Scientist: The target is a SnoaL-like domain-containing protein from an unclassified Mycobacterium: MEPTQIARTYFDSWKRQDFDGLRAILADDVTFSGPMGTASGADDYVTQLAGFGQMLDDITIEKMLADDRDVLTWFNLHPKGGDPVPVVNWCHVEDGLAQRVRVVFDPRPLL

The starting binder is a nanobody: EVQLVESGGGLVQAGGSLRLSCVASGIDIRYHLMAWYRQPPGNERDWVATIIGRYTSYADSVKGRFTVSRDNAKNTLYLQMNSLEPEDTATYYCWDNQNNIWGQGTLVTVSS

Modelled complex:
Amino acid sequence: MEPTQIARTYFDSWKRQDFDGLRAILADDVTFSGPMGTASGADDYVTQLAGFGQMLDDITIEKMLADDRDVLTWFNLHPKGGDPVPVVNWCHVEDGLAQRVRVVFDPRPLL
Amino acid sequence: EVQLVESGGGLVQAGGSLRLSCVASGIDIRYHLMAWYRQPPGNERDWVATIIGRYTSYADSVKGRFTVSRDNAKNTLYLQMNSLEPEDTATYYCWDNQNNIWGQGTLVTVSS
């Protein structure tokens, strides 16, 4: 699966709370890191995204840029009762699956 | 090792109030997304409330009646349950999102 298809499926699945769809595009040993924590393994990562999804009203994409193996997505988290939080997601693709995911954002509104 | 220990469950009459506690060790809950879930008898575990930083979110069935909070100095998560109804009867669990760790649960029984 091409990097932009991986990223589209990632955000669409998360937004719909389709965690089987989200799991399907992750490598079994996917790694995640960001300002508020890490995850190791696809089941761990999906569990964390599901929990975080409970505090959100919406996820909206601003921009997506990709090359052969990587995709960067600039998007907004819309927390219930709060202002949008801009986030950049980097997804590195190996063998048609998301292998490494890293996010960058200012975590202070969530602390 | 990360551990979560719930307490404060018990038998209460409908319309009553109860406060649950979840004491955490091995983490600083200030930096974690924490949640309460409940499992009614013979049913699946349902989401109740989530807290991260100053933000809280609630299942529709408990809005206006339940309040999640935390005391960072005591490393403790709370669930204040008011106007309890028999359908609130369940085992209540606290959950640490980042570690995917559950407590052992505390039973709440609401009688008519």

Numbering each chain sequentially, rather than by an antibody scheme, where do they meet?

Colleague: The site includes the target's helical stretch from Asp44 to Met55, a loop around Met36, another around Lys80, and Pro109 to Leu111. The binder's CDR3 lies against target Thr47, Gln48 and Gly51, while CDR1 and CDR2 meet a hydrophobic patch of Met36, Phe52, Met55 and Leu110. Every structure and change in binding here is computed, not measured.

Scientist: The first round changes binder glycine 53 to tyrosine and arginine 54 to aspartate. What happens?

Colleague: The pair is predicted to be severely damaging. In CDR2, Gly53 makes a backbone hydrogen bond with target Leu110, while Arg54 only grazes the target. The variant has no reliable placement, so its contacts are unknown. Either added bulk or charge reversal could be responsible.

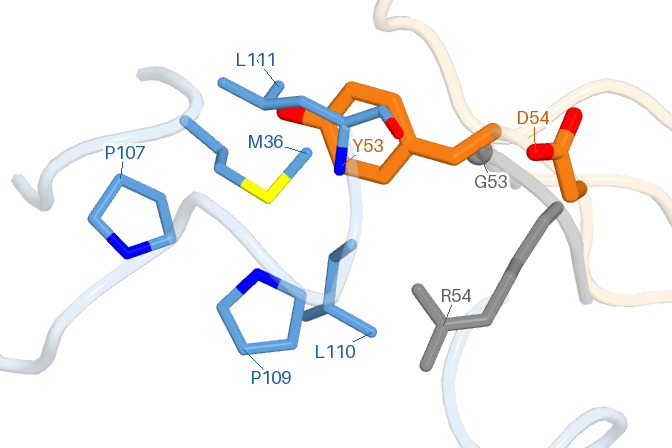
Glycine 53 to tyrosine and arginine 54 to aspartate are overlaid on the earlier pose near target Pro109, Leu110 and Leu111, with old side chains gray, new ones orange and target residues blue. In every panel, a dashed line is a polar contact in that particular model; some don't hold up in repeat predictions, and the text doesn't count them.

Scientist: What about glutamine 98 to glutamate, in CDR3?

Colleague: Predicted affinity is far lower. Gln98 hydrogen-bonds to target Gln48 through its backbone, which glutamate could also do, yet no convincing complex emerges. That suggests negative charge is unwelcome here.

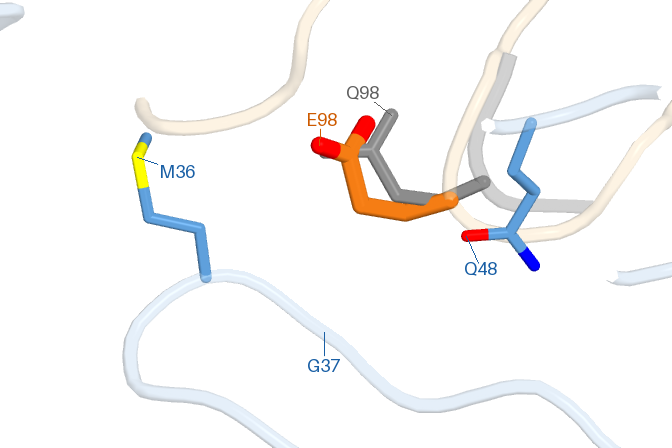
Glutamine 98 to glutamate is shown beside target Met36, Gly37 and Gln48.

Scientist: And tyrosine 31 to arginine in CDR1, with tyrosine 55 to proline in CDR2?

Colleague: This underperforms the start in silico. Binder Tyr31 has little contact, but Tyr55 rests on target Met55 and Leu110. Proline removes that aromatic surface and restricts the backbone, though the variant's pose is uncertain and the arginine may contribute.

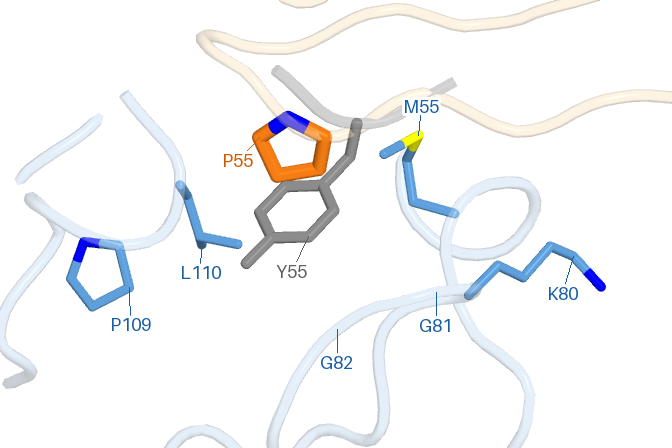
Tyrosine 55 to proline appears with target Met55, Lys80 and Leu110.

Scientist: How does asparagine 97 to phenylalanine fare in CDR3?

Colleague: It is far superior by the score and becomes the incumbent, the design that later substitutions build on. Asn97 engages only target Gln48. Phe97 hydrogen-bonds to that residue through its own backbone and packs against target Met36, Gln48 and Phe52. The ring probably covers hydrophobic surface that a small amide cannot. Nearby, binder Leu33 trades target Gly51 for Met55.

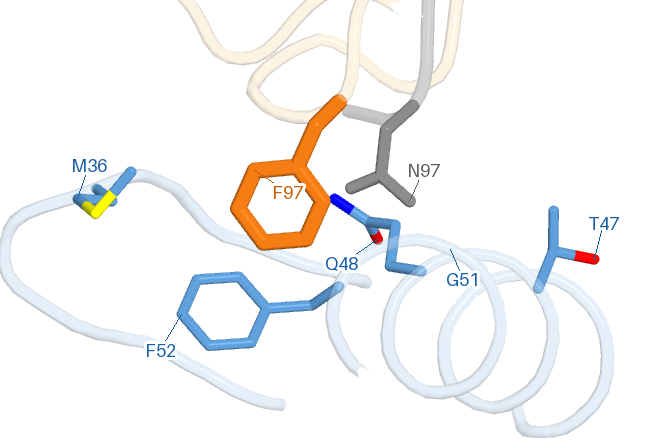
Asparagine 97 to phenylalanine is drawn among target Met36, Gln48 and Phe52.

Scientist: On that design, what of binder tyrosine 55 to arginine and glutamine 98 to arginine?

Colleague: Predicted affinity is higher, and both carry forward. Tyr55, by now lying against target Gly82, gives way to an arginine that hydrogen-bonds to the backbone of target Pro109. Arg98 keeps the glutamine's contact with target Met36, adds Gly37, and bonds to the backbones of Pro35 and Met36. Long hydrogen-bond donors suit exposed carbonyls, but neither substitution can take the credit alone.

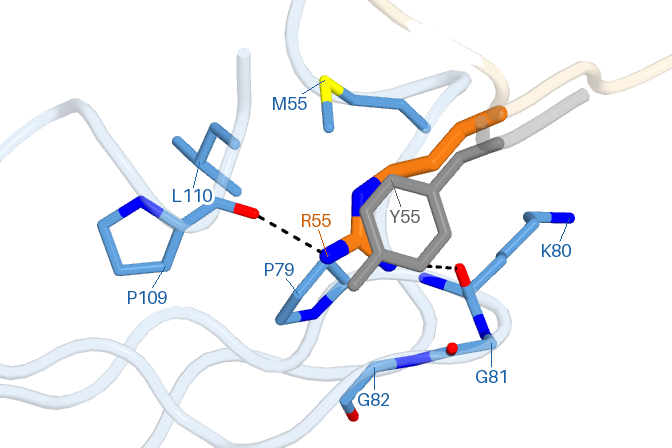
Tyrosine 55 to arginine is shown near target Lys80, Gly82 and Pro109.

Scientist: Suppose the binder changes leucine 33 to methionine and tryptophan 95 to tyrosine.

Colleague: That underperforms badly in silico. Leu33 in CDR1 touches target Phe52 and Met55, and Trp95 in CDR3 covers target Thr47, Gln48 and Gly51. The variant cannot be placed with confidence. A smaller ring may cover the helix poorly, or the flexible methionine may fit less well.

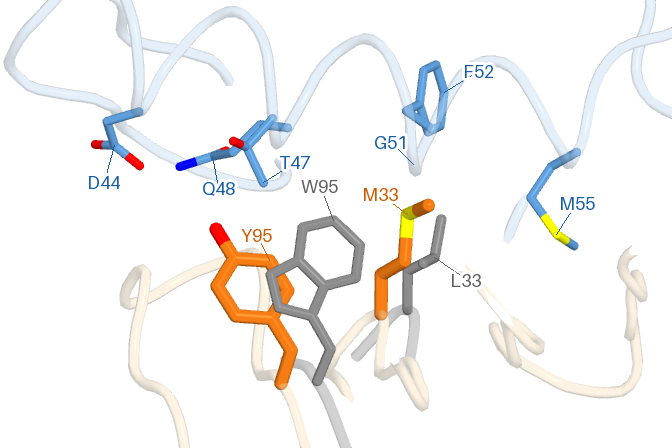
Tryptophan 95 to tyrosine and leucine 33 to methionine appear with target Thr47, Gln48, Gly51 and Phe52.

Scientist: What comes of binder arginine 30 to serine with isoleucine 52 to methionine?

Colleague: The pair is predicted to be advantageous and joins the incumbent. Position 30 in CDR1 has no stable contact either way. In CDR2, Ile52 touches target Met55, Leu110 and Leu111, whereas Met52 reaches target Met36, Phe52, Met55 and Leu110. Target Met55 also gains binder Thr50 and Ser57 while losing Leu33. An unbranched chain may follow this patch better, although an indirect effect of the serine remains possible.

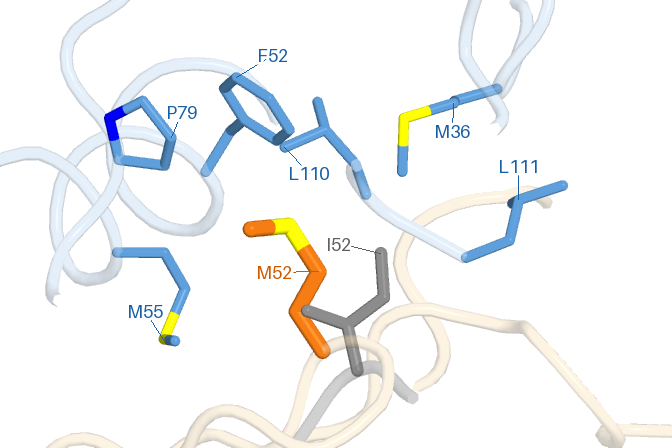
Isoleucine 52 to methionine is drawn among target Met36, Phe52, Met55 and Leu110.

Scientist: And binder glycine 53 to tyrosine by itself?

Colleague: It is far inferior by the score. Gly53 now only brushes target Leu110 and Leu111, yet tyrosine leaves no dependable pose. The loop may need glycine's small size or backbone freedom.

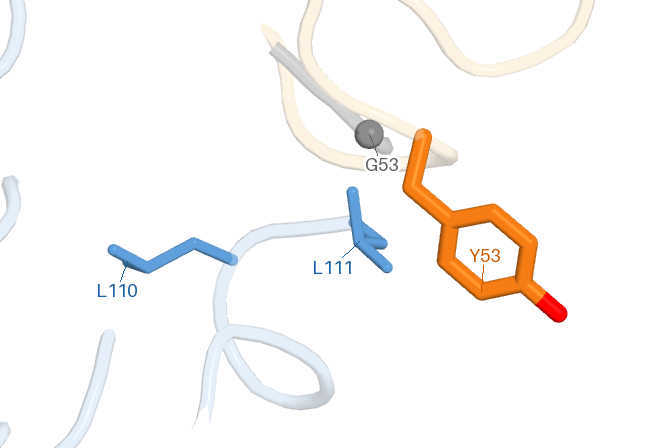
Glycine 53 to tyrosine is shown beside target Leu110 and Leu111.

Scientist: This round takes binder tyrosine 31 to valine and phenylalanine 97 to tyrosine. The result?

Colleague: They are predicted to be tolerated, with no clear gain, so the incumbent stays. Tyr97 reproduces the phenylalanine's contacts with target Met36, Gln48 and Phe52, suggesting room for a hydroxyl. Val31 largely gives up target Leu111, and binder Met52 loses target Phe52, at no evident net cost.

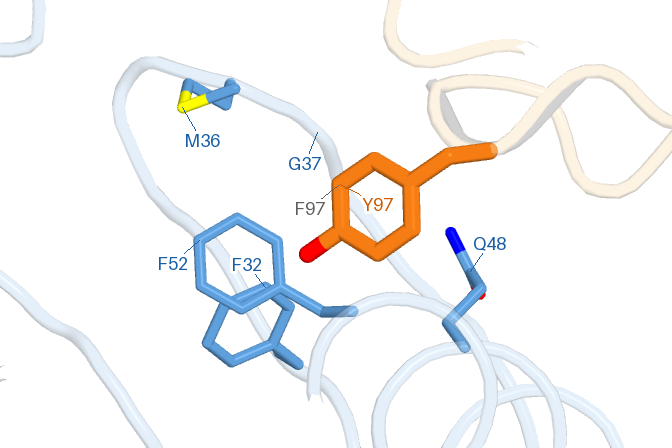
Phenylalanine 97 to tyrosine appears with target Met36, Gln48 and Phe52.

Scientist: What about arginine 55 to tryptophan and threonine 56 to isoleucine, both in CDR2?

Colleague: Predicted affinity is much lower. In the incumbent, Arg55 bonds to the backbones of target Lys80 and Pro109. Tryptophan keeps the first bond and lies against target Met55 and Pro79, but loses the second. Ile56 drops the threonine's faint contact with target Met55, and binder Ser57 loses that residue too. Perhaps new packing cannot replace a bridge between two target segments.

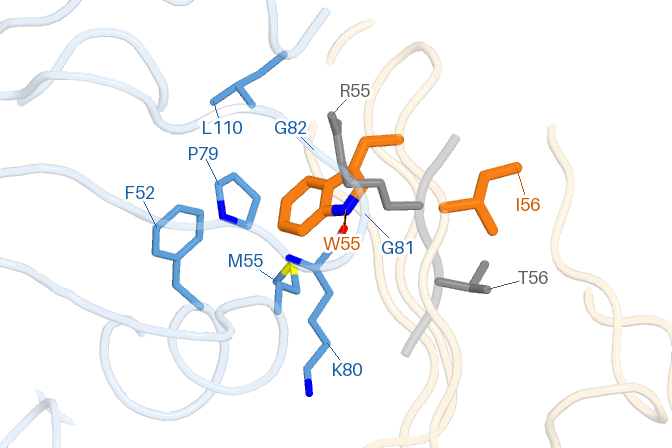
Arginine 55 to tryptophan and threonine 56 to isoleucine are shown near target Met55, Pro79 and Lys80.

Scientist: How do binder leucine 33 to valine and phenylalanine 97 to methionine compare?

Colleague: They underperform the incumbent in silico. The shorter Val33 scarcely reaches target Phe52, which leucine rests against. Met97 retains target Gln48 and Phe52 but loses Met36. Both substitutions thin the hydrophobic contact, a plausible cause.

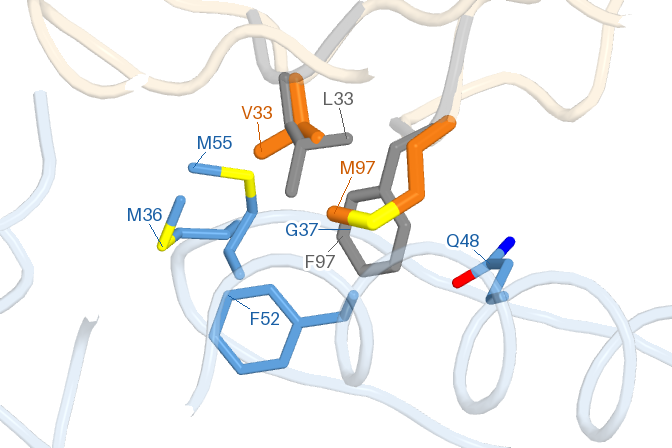
Phenylalanine 97 to methionine and leucine 33 to valine are drawn with target Met36, Gln48 and Phe52.

Scientist: And binder serine 57 to threonine with phenylalanine 97 to asparagine?

Colleague: That is predicted to be highly damaging, and no trustworthy pose results. Ser57 in CDR2 bonds to the backbone of target Gln54 and sits against target Met55 and Lys80, where an extra methyl might crowd. Removing the ring at 97 also reverses an earlier large gain, making it a likely contributor.

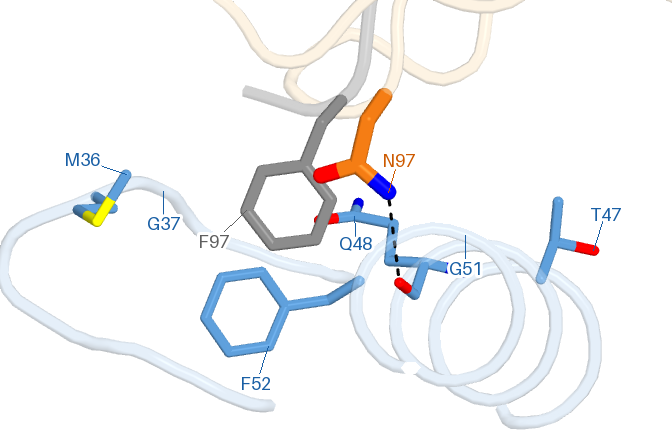
Phenylalanine 97 to asparagine appears among target Met36, Gln48 and Phe52.

Scientist: What does binder arginine 98 to threonine do?

Colleague: It leaves predicted affinity far lower. Arg98 bonds to the backbone of target Pro35 and leans on Met36. The variant's placement is unresolved, but threonine is presumably too short to do the same.

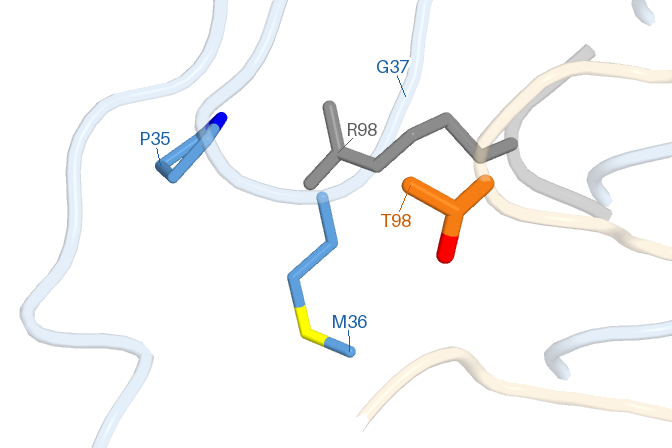
Arginine 98 to threonine is shown beside target Pro35, Met36 and Gly37.

Scientist: And binder tyrosine 31 to asparagine?

Colleague: It is about level by the score, so Tyr31 stays. Both side chains contact target Leu111, which apparently does not require an aromatic partner.

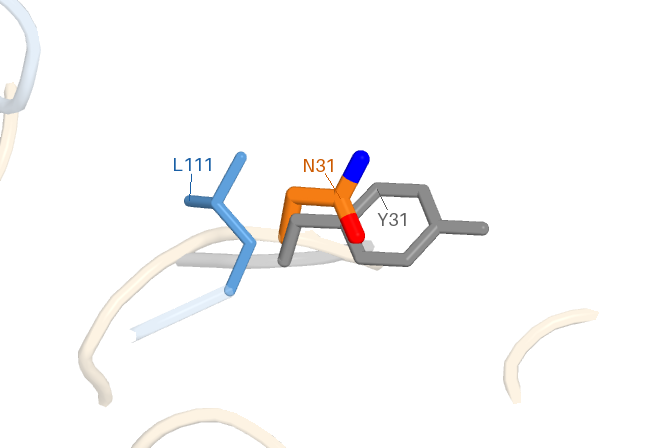
Tyrosine 31 to asparagine is drawn next to target Leu111.

Scientist: What follows from binder leucine 33 to methionine with phenylalanine 97 to glycine?

Colleague: The variant is markedly inferior by the score. Met33 keeps target Phe52 and adds Gly51, but Gly97 gives up the ring's contacts and merely skims target Gln48. Binder Arg98 also loses its bond to target Pro35, so the ring may help position its neighbor.

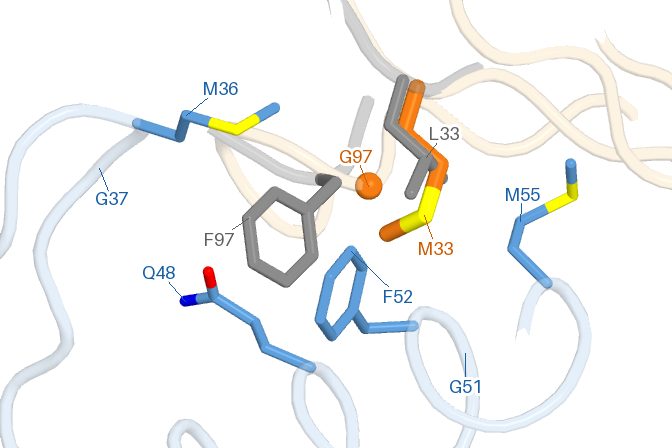
Phenylalanine 97 to glycine and leucine 33 to methionine appear with target Met36, Gln48, Gly51 and Phe52.

Scientist: How about methionine 52 to phenylalanine and glycine 53 to isoleucine, in CDR2?

Colleague: Together they underperform heavily in silico. Binder Met52 nestles in the hydrophobic patch, with Gly53 just touching target Leu110 and Leu111, and the variant finds no credible pose. Replacing the glycine is already suspect, so phenylalanine's own effect remains unknown.

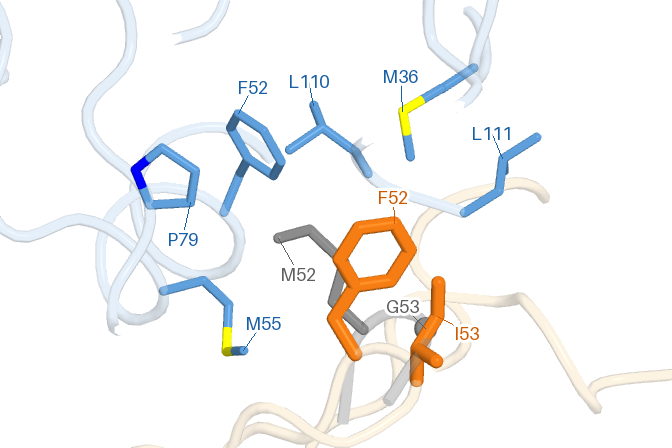
Methionine 52 to phenylalanine and glycine 53 to isoleucine are shown among target Met36, Phe52, Met55 and Leu110.

Scientist: And binder threonine 56 to tryptophan with arginine 98 to isoleucine?

Colleague: Predicted affinity is much lower. Position 56 remains marginal, while Ile98 loses the bond to target Pro35 and only grazes that loop, probably because its side chain is short and cannot donate hydrogen bonds. Elsewhere, binder Tyr31, Met52 and Asn100 lose interactions with target Leu111, Met36 and Asp44, respectively.

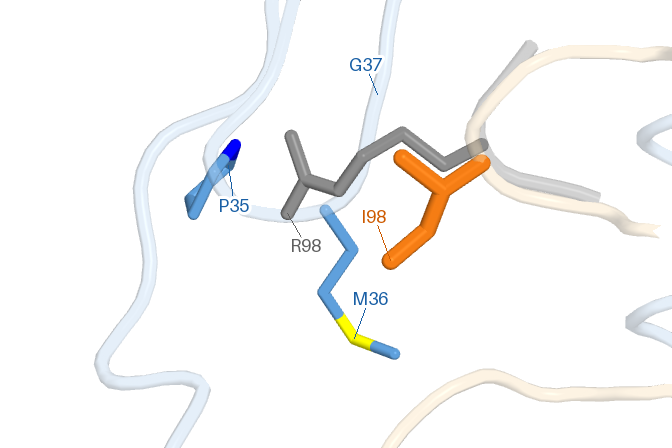
Arginine 98 to isoleucine is drawn beside target Pro35, Met36 and Gly37.

Scientist: Which design comes out on top?

Colleague: The incumbent from round seven, carrying Ser30, Met52, Arg55, Phe97 and Arg98. It far outperforms the start in silico, with a confidently predicted interface: EVQLVESGGGLVQAGGSLRLSCVASGIDISYHLMAWYRQPPGNERDWVATIMGRRTSYADSVKGRFTVSRDNAKNTLYLQMNSLEPEDTATYYCWDFRNNIWGQGTLVTVSS

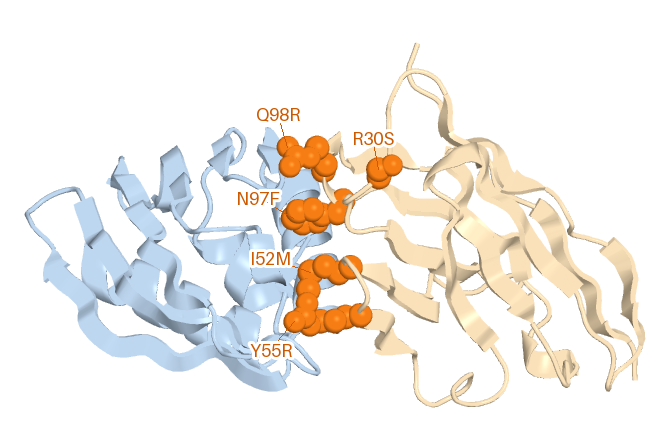
The final complex shows the target in pale blue and the binder in pale orange, with side chains that differ from the start as orange spheres.

Scientist: So what does this target want from a binder?

Colleague: The predictions favor a hydrophobic center flanked by hydrogen bonds to the target's backbone. The clearest preference is for an aromatic ring at binder position 97, phenylalanine or apparently tyrosine, against target Met36, Gln48 and Phe52. Binder Leu33, a flexible Met52 and the broad Trp95 complete the packing, though their evidence comes from paired substitutions.

Around that center, they favor long donors, with binder Arg98 reaching target Pro35 and binder Arg55 bridging target Lys80 and Pro109. The binder's small Ser57 bonds to target Gln54, while its position 31 seems permissive.

They argue against bulk at binder Gly53, against glutamate, threonine or probably isoleucine at 98, and against giving up the ring at 97.